The starting design is a 79-residue helical minibinder aimed at a bacterial acetyltransferase, a ribosomal protein N-acetylase.

Target sequence: MVVEGAKVDIRKSNISEIRHSDIDDIIAIKNIYSQPSCYSGTLQHPFPSLQRWQKRLSDLPENFHSLVAIIDGVVAGQIGMEVMSNPRRKHVANIGMAVDEKYQGLGVGEALVKAMVELAHNWLAIRRIELEVYTDNHAAIALYKRNGFIIEGEARDYAFRGGEYVDAFIMANVKES

Starting binder: SNEEKAELTATIREVADRVEAYKDRDPSLGDLAKVLRGLARYVEAPGFNDPTKLLNLQIYVIMLEADTTGYEEAVAAAQ

The predicted pose of the binder on its target:
Amino acid sequence: MVVEGAKVDIRKSNISEIRHSDIDDIIAIKNIYSQPSCYSGTLQHPFPSLQRWQKRLSDLPENFHSLVAIIDGVVAGQIGMEVMSNPRRKHVANIGMAVDEKYQGLGVGEALVKAMVELAHNWLAIRRIELEVYTDNHAAIALYKRNGFIIEGEARDYAFRGGEYVDAFIMANVKES
Amino acid sequence: SNEEKAELTATIREVADRVEAYKDRDPSLGDLAKVLRGLARYVEAPGFNDPTKLLNLQIYVIMLEADTTGYEEAVAAAQ
Repeated sequence: MVVEGAKVDIRKSNISEIRHSDIDDIIAIKNIYSQPSCYSGTLQHPFPSLQRWQKRLSDLPENFHSLVAIIDGVVAGQIGMEVMSNPRRKHVANIGMAVDEKYQGLGVGEALVKAMVELAHNWLAIRRIELEVYTDNHAAIALYKRNGFIIEGEARDYAFRGGEYVDAFIMANVKES
Repeated sequence: SNEEKAELTATIREVADRVEAYKDRDPSLGDLAKVLRGLARYVEAPGFNDPTKLLNLQIYVIMLEADTTGYEEAVAAAQ
């Protein structure tokens, strides 16, 4: 499914397009994730068993969706979404994103979140979108709240970062019936 | 393409080796390494030819590699 032409408020930035990733974006996406503010902000997923990992990865090629934001021909950010592989949870997805350090603070992350929420809720029959965010990432938390995400819980000592343990919020956007 | 599959499988195996180095600290990383090596074999299979599926795995593996880098740096900072 293509999200091109999705209505996203881009008045705060020069975003020319939000679209599905393609092969020409691979180098740019890799460069974004090699930046310290991007890879240090990523959260490891819990991994309860080897068998669950095997099923997740066998389904992943069809359950993963990736969008990029373009500013003046340059990939400014990326958002990925994984739809749950458990048949009783196919209405649930988890998201994660990164914005190139040069383009942070320009509304790129919010534009990506808005586009992914539209894709998930209106095109992929996803009712529940989940994420984890460090409790000290106040800007991201505010961004998610503006886009219909509600804090559902706090995972204490959720991740190891910079030699210390940090807390994360569990947030979700559940489509209204 | 076969070249894209070979590059992806090499990257997956590199990530598997990296996480396995920490299995004494975190045994679940040994399990992850095993799964990643299975994924590499899945990608190598002659029947794996869908360009969209290949692209999705390429992007996912980039994100997983970033998680691995973050973990390695967190461990180093603790020492």

The binder's third helix supplies most of the interface, lying across the target's I26, I29, Y33, P61 and F64 and reaching Y39 and F160 near its end. Its second helix covers the target's W53 and L57. All structures and effects described here come from computer prediction, not experiment. Each variant is built on the best design so far and compared with it.

## Positions 4, 31 and 55

What follows from changing the binder's E to D at position 4, D to L at position 31 and L to I at position 55?

The replacements are predicted to be harmless, but are not kept. The shorter D4 loses a faint contact with the target's I23, and position 31 grazes the target's F47 instead of L50. I55 stays against the target's D22 and I23, although it and binder I62 both leave I26.

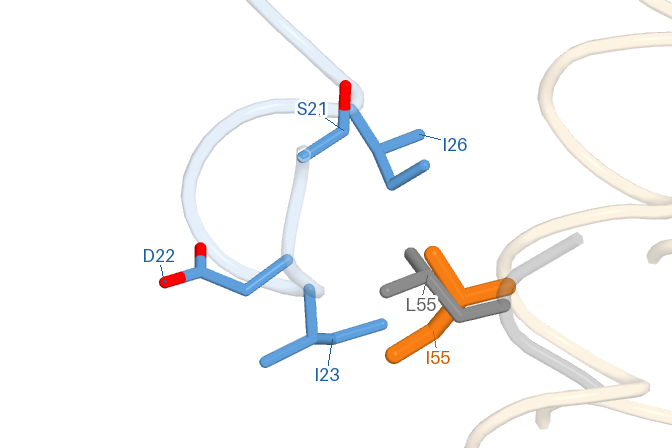
L to I at position 55, with the old side chain gray, the new one orange and the target's D22, I23 and I26 blue. Throughout, dashed lines are the polar contacts of just the one model drawn; the text counts only contacts that most of the models share.

## Positions 4, 57 and 74

How does the binder fare with E to L at position 4, L to E at position 57 and A to L at position 74?

It comes out far behind in the prediction, with no reliable placement on the target. Binder L57 had rested against the target's L60 and P61, so a charge on that nonpolar patch is a plausible cause, though the replacements cannot be separated.

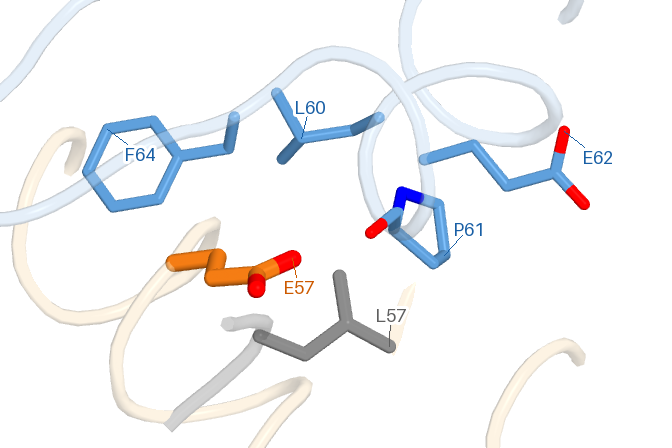
L to E at position 57, overlaid on the earlier pose beside the target's L60, P61, E62 and F64.

## Positions 42 and 75

What comes of Y to W at position 42 and V to I at position 75?

The prediction is essentially unchanged, and neither is kept. The larger W42 reaches from the second helix to the target's S58 and P61, while I75 sits more fully against the target's F160. Extra contact does not always mean improvement.

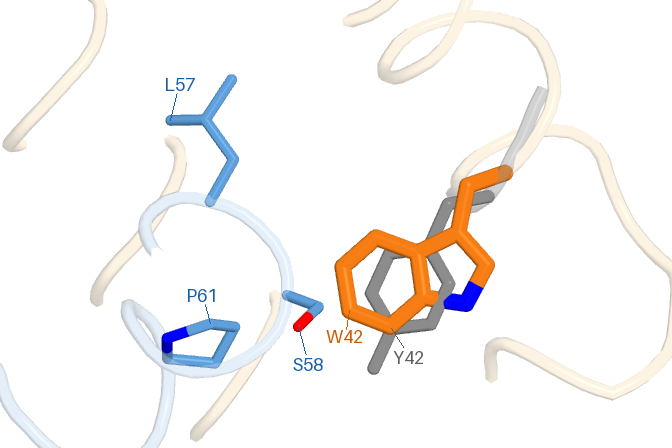
Y to W at position 42, near the target's L57, S58 and P61.

## Position 56

Does N to Q at position 56 make a difference?

The variant draws level in silico, so N stays. Both amides hydrogen-bond to the target's backbone at P61 and F64, suggesting that this third-helix site tolerates extra length when the polar group is preserved.

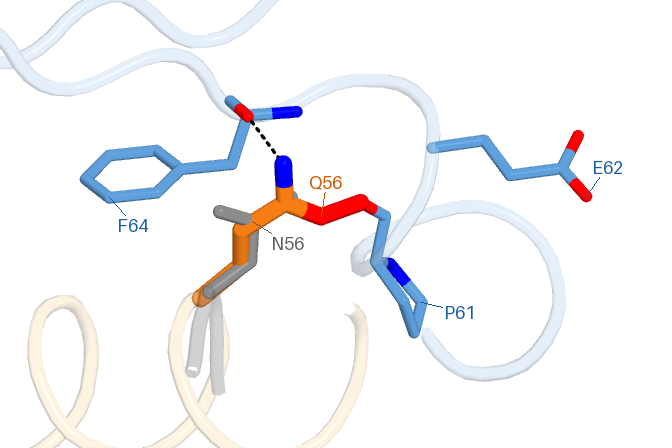
N to Q at position 56, beside the target's P61, E62 and F64.

## Positions 25 and 53

What happens with R to Q at position 25 and K to E at position 53?

There is no clear predicted gain or loss, and the starting design stands. Q25 gives up a glancing contact with the target's F160. E53 still touches the target's P61, but swaps a salt bridge with E62 for like charges side by side, so that bridge probably contributes little.

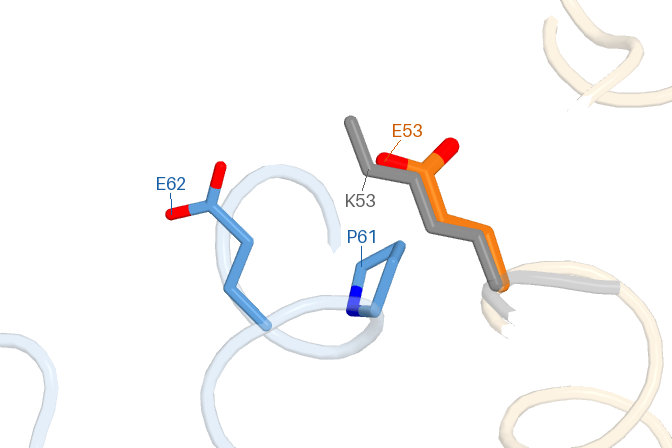
K to E at position 53, next to the target's P61 and E62.

## Position 65

What is the effect of E to D at position 65?

It is a predicted gain, and D65 carries forward. The glutamate only brushes the target's K30, and the shorter aspartate has no consistent partner, so the contacts do not explain the result.

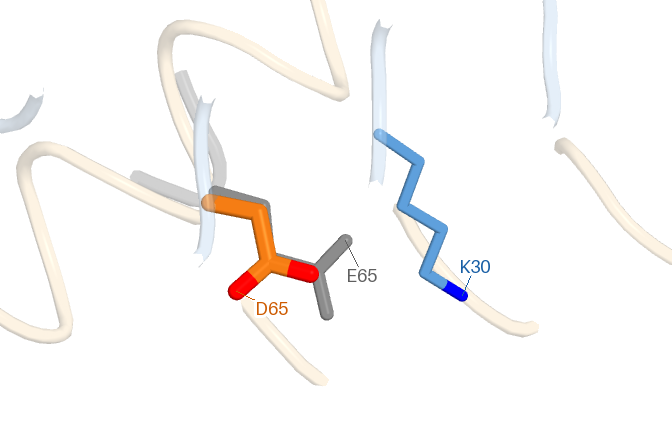
E to D at position 65, with the target's K30.

## Positions 35, 53 and 74

How do V to Y at position 35, K to Y at position 53 and A to F at position 74 play out?

Together they are expected to hurt. On the target, Y35 trades W53 for Q54 and L57, Y53 hydrogen-bonds to the L57 backbone instead of pairing with E62, and F74 loses alanine's backbone hydrogen bond with G163. The binder shifts, and its N56 bonds to the backbone of target L60 rather than P61 and F64. The added rings may be too bulky for the earlier fit.

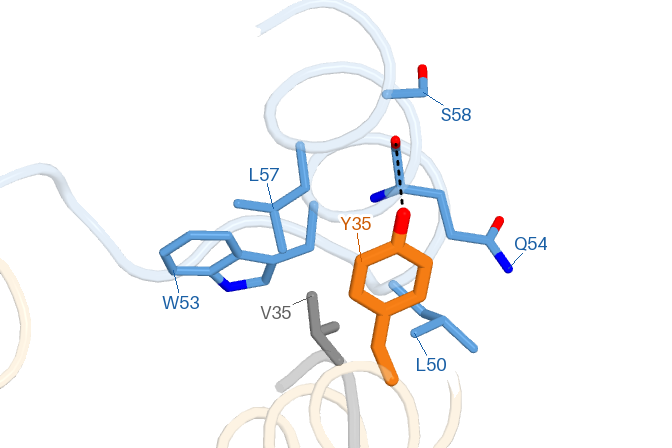
V to Y at position 35, among the target's L50, W53, Q54 and L57.

## Positions 53 and 60

What about K to L at position 53 with Y to V at position 60?

This variant outperforms in silico, and both replacements are kept. L53 exchanges the salt bridge for nonpolar contact with the target's L60 and P61, while the smaller V60 meets the target's F64 instead of L60. Aliphatic side chains may suit this hydrophobic patch, though neither can take sole credit.

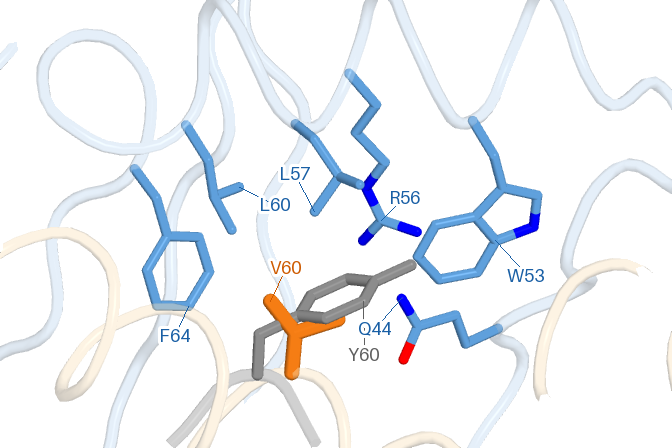
Y to V at position 60, with the target's W53, L57, L60 and F64.

## Position 68

Where does T to V at position 68 leave the design?

It comes out ahead in the prediction and becomes the best design so far. Threonine has no lasting target contact, whereas valine meets the target's F47, and neighboring binder D67 gains contact with the target's H45. A methyl in place of a hydroxyl probably suits the aromatic ring.

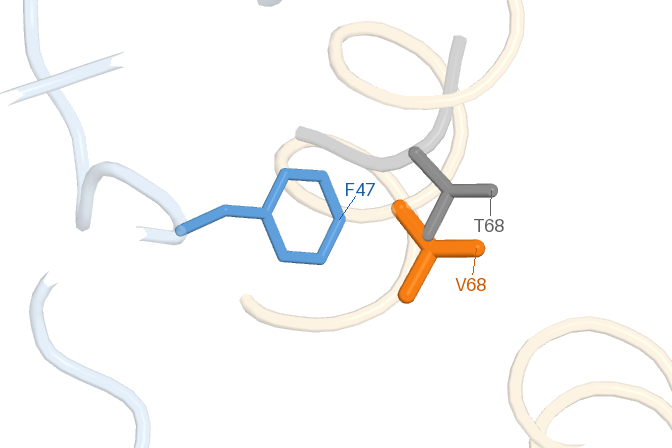
T to V at position 68, beside the target's F47.

## Positions 4, 56 and 62

What results from E to V at position 4, N to V at position 56 and I to Q at position 62?

The predicted loss is large, and the binder's placement becomes uncertain. E4 had touched the target's I23. Valine cannot reproduce N56's hydrogen bond to the target's P61 backbone, and Q62 puts a polar group where isoleucine met the target's I29, K30 and Y33. Any of these could contribute.

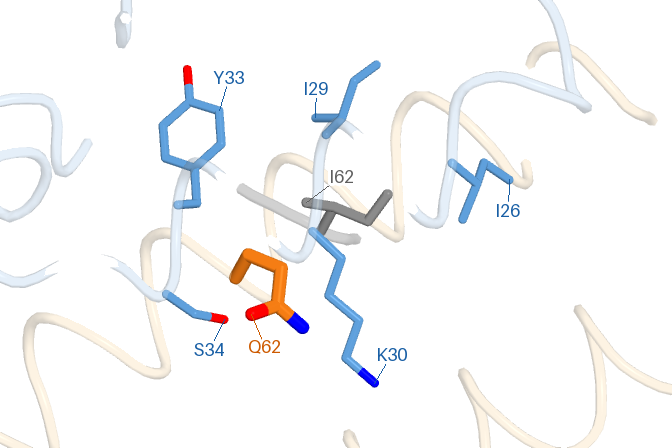
I to Q at position 62, with the target's I26, I29, K30 and Y33.

## Position 66

How does A to Q at position 66 compare?

It underperforms in silico. Glutamine keeps alanine's contacts with the target's Y33 and Y39 and adds a hydrogen bond to the C38 backbone. However, binder D67 leaves target H45, and binder E73 loses its hydrogen bond to Y39, suggesting that the longer side chain disturbs its neighbors.

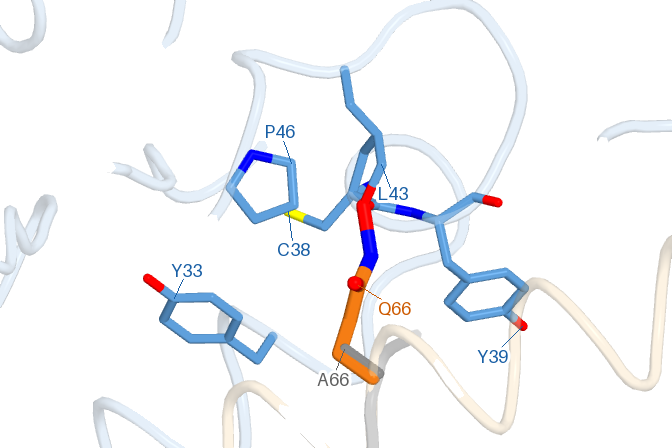
A to Q at position 66, near the target's Y33, C38 and Y39.

## Position 32

What does L to E at position 32, in the second helix, do?

It is predicted to be harmful. Leucine lightly touches the target's L50, W53, Q54 and L57, while glutamate lies against F47 instead. Binder N56 and V60 also lose hold of the target's P61, so a polar group here may unsettle the wider interface.

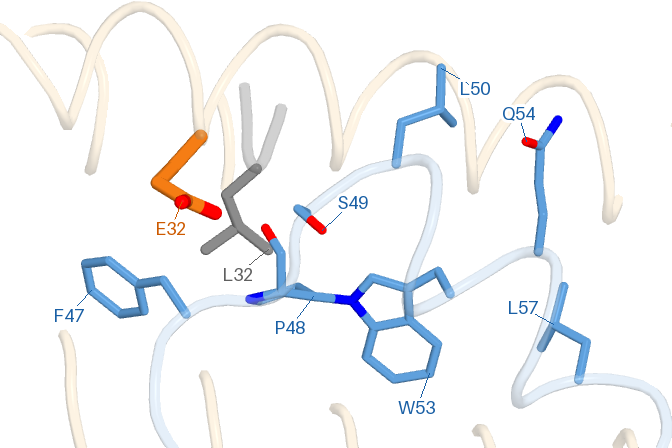
L to E at position 32, with the target's F47, L50, W53, Q54 and L57.

## Positions 57, 65 and 73

What happens with L to I at position 57, D to E at position 65 and E to M at position 73?

The combination is expected to help and is kept, undoing the earlier replacement at 65. I57 retains contact with the target's P61, and E65 again skims its K30. M73 lies against the target's Y39 without glutamate's hydrogen bond, while binder I62 and M63 gain the target's I26 and G96, respectively. The helix may sit better, but no single cause is isolated.

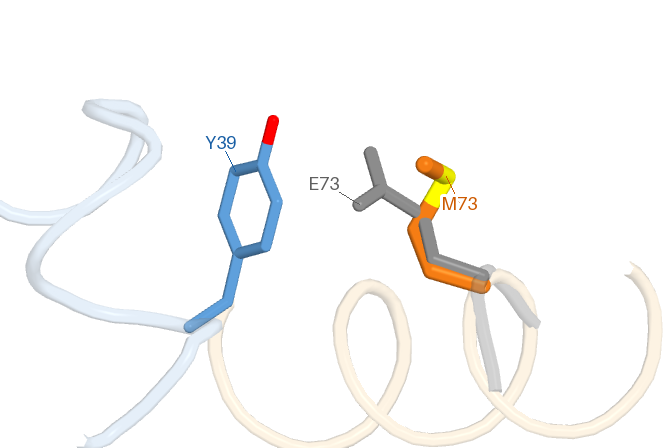
E to M at position 73, beside the target's Y39.

## Position 32 again

How does L to N at position 32 fare?

It falls far behind in the prediction. Leucine now rests on the target's W53 and Q54, whereas asparagine merely grazes Q51. Binder D26, L29 and V35 also lose their respective links to the target's Q51, L50 and L57. Since charged and neutral polar replacements both lose, this site probably needs hydrophobicity.

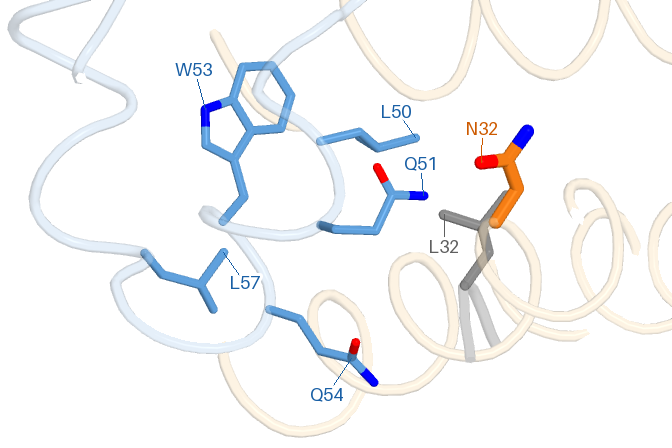
L to N at position 32, near the target's Q51, W53 and Q54.

## Position 62

What is the outcome of I to T at position 62?

A predicted loss follows. Threonine keeps the target's I29, K30 and Y33 but misses I26, and binder M63 leaves the target's G96. The smaller, more polar side chain probably fills this site less well.

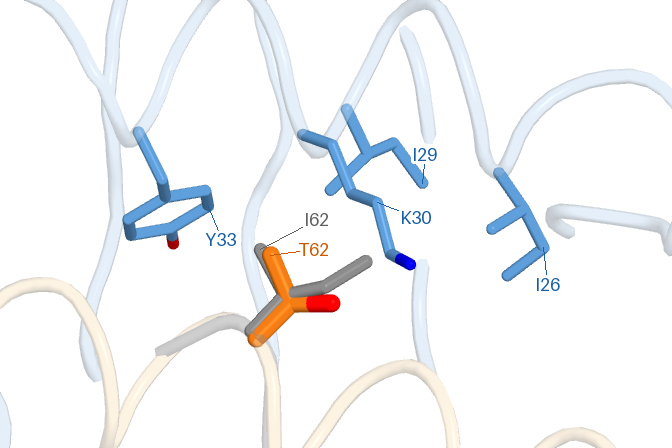
I to T at position 62, among the target's I26, I29, K30 and Y33.

## The resulting design

The best design overall is: SNEEKAELTATIREVADRVEAYKDRDPSLGDLAKVLRGLARYVEAPGFNDPTLLLNIQIVVIMLEADVTGYEMAVAAAQ

It carries L53, I57, V60, V68 and M73, and comes out far ahead of the start, with a confidently predicted interface.

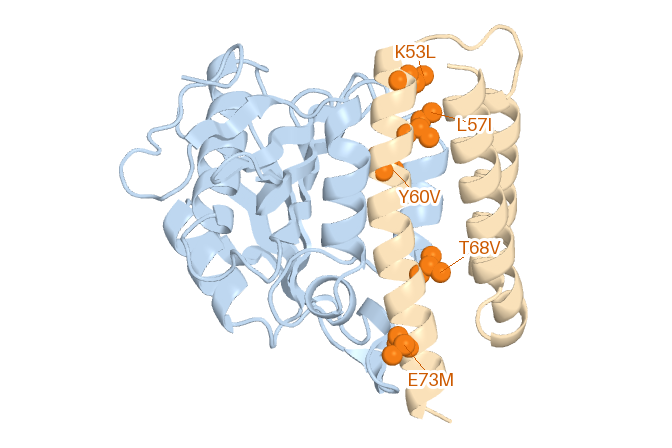
The final complex, with the target pale blue, the binder pale orange and side chains that differ from the start as orange spheres.

The predictions favor a largely hydrophobic third helix: isoleucine at 62 against the target's I26, I29 and Y33, valine at 68, and aliphatic residues at 53, 57 and 60 around the target's P61 and F64. Those last three, like methionine at 73, have support only in combinations. The predictions also favor an amide at 56 to hydrogen-bond to the target's backbone, a small residue at 66, and leucine at 32 against the target's W53. They disfavor polar side chains at 32 and 62 and, less certainly, a charge at 57 or aromatic bulk added at 35, 53 and 74 together.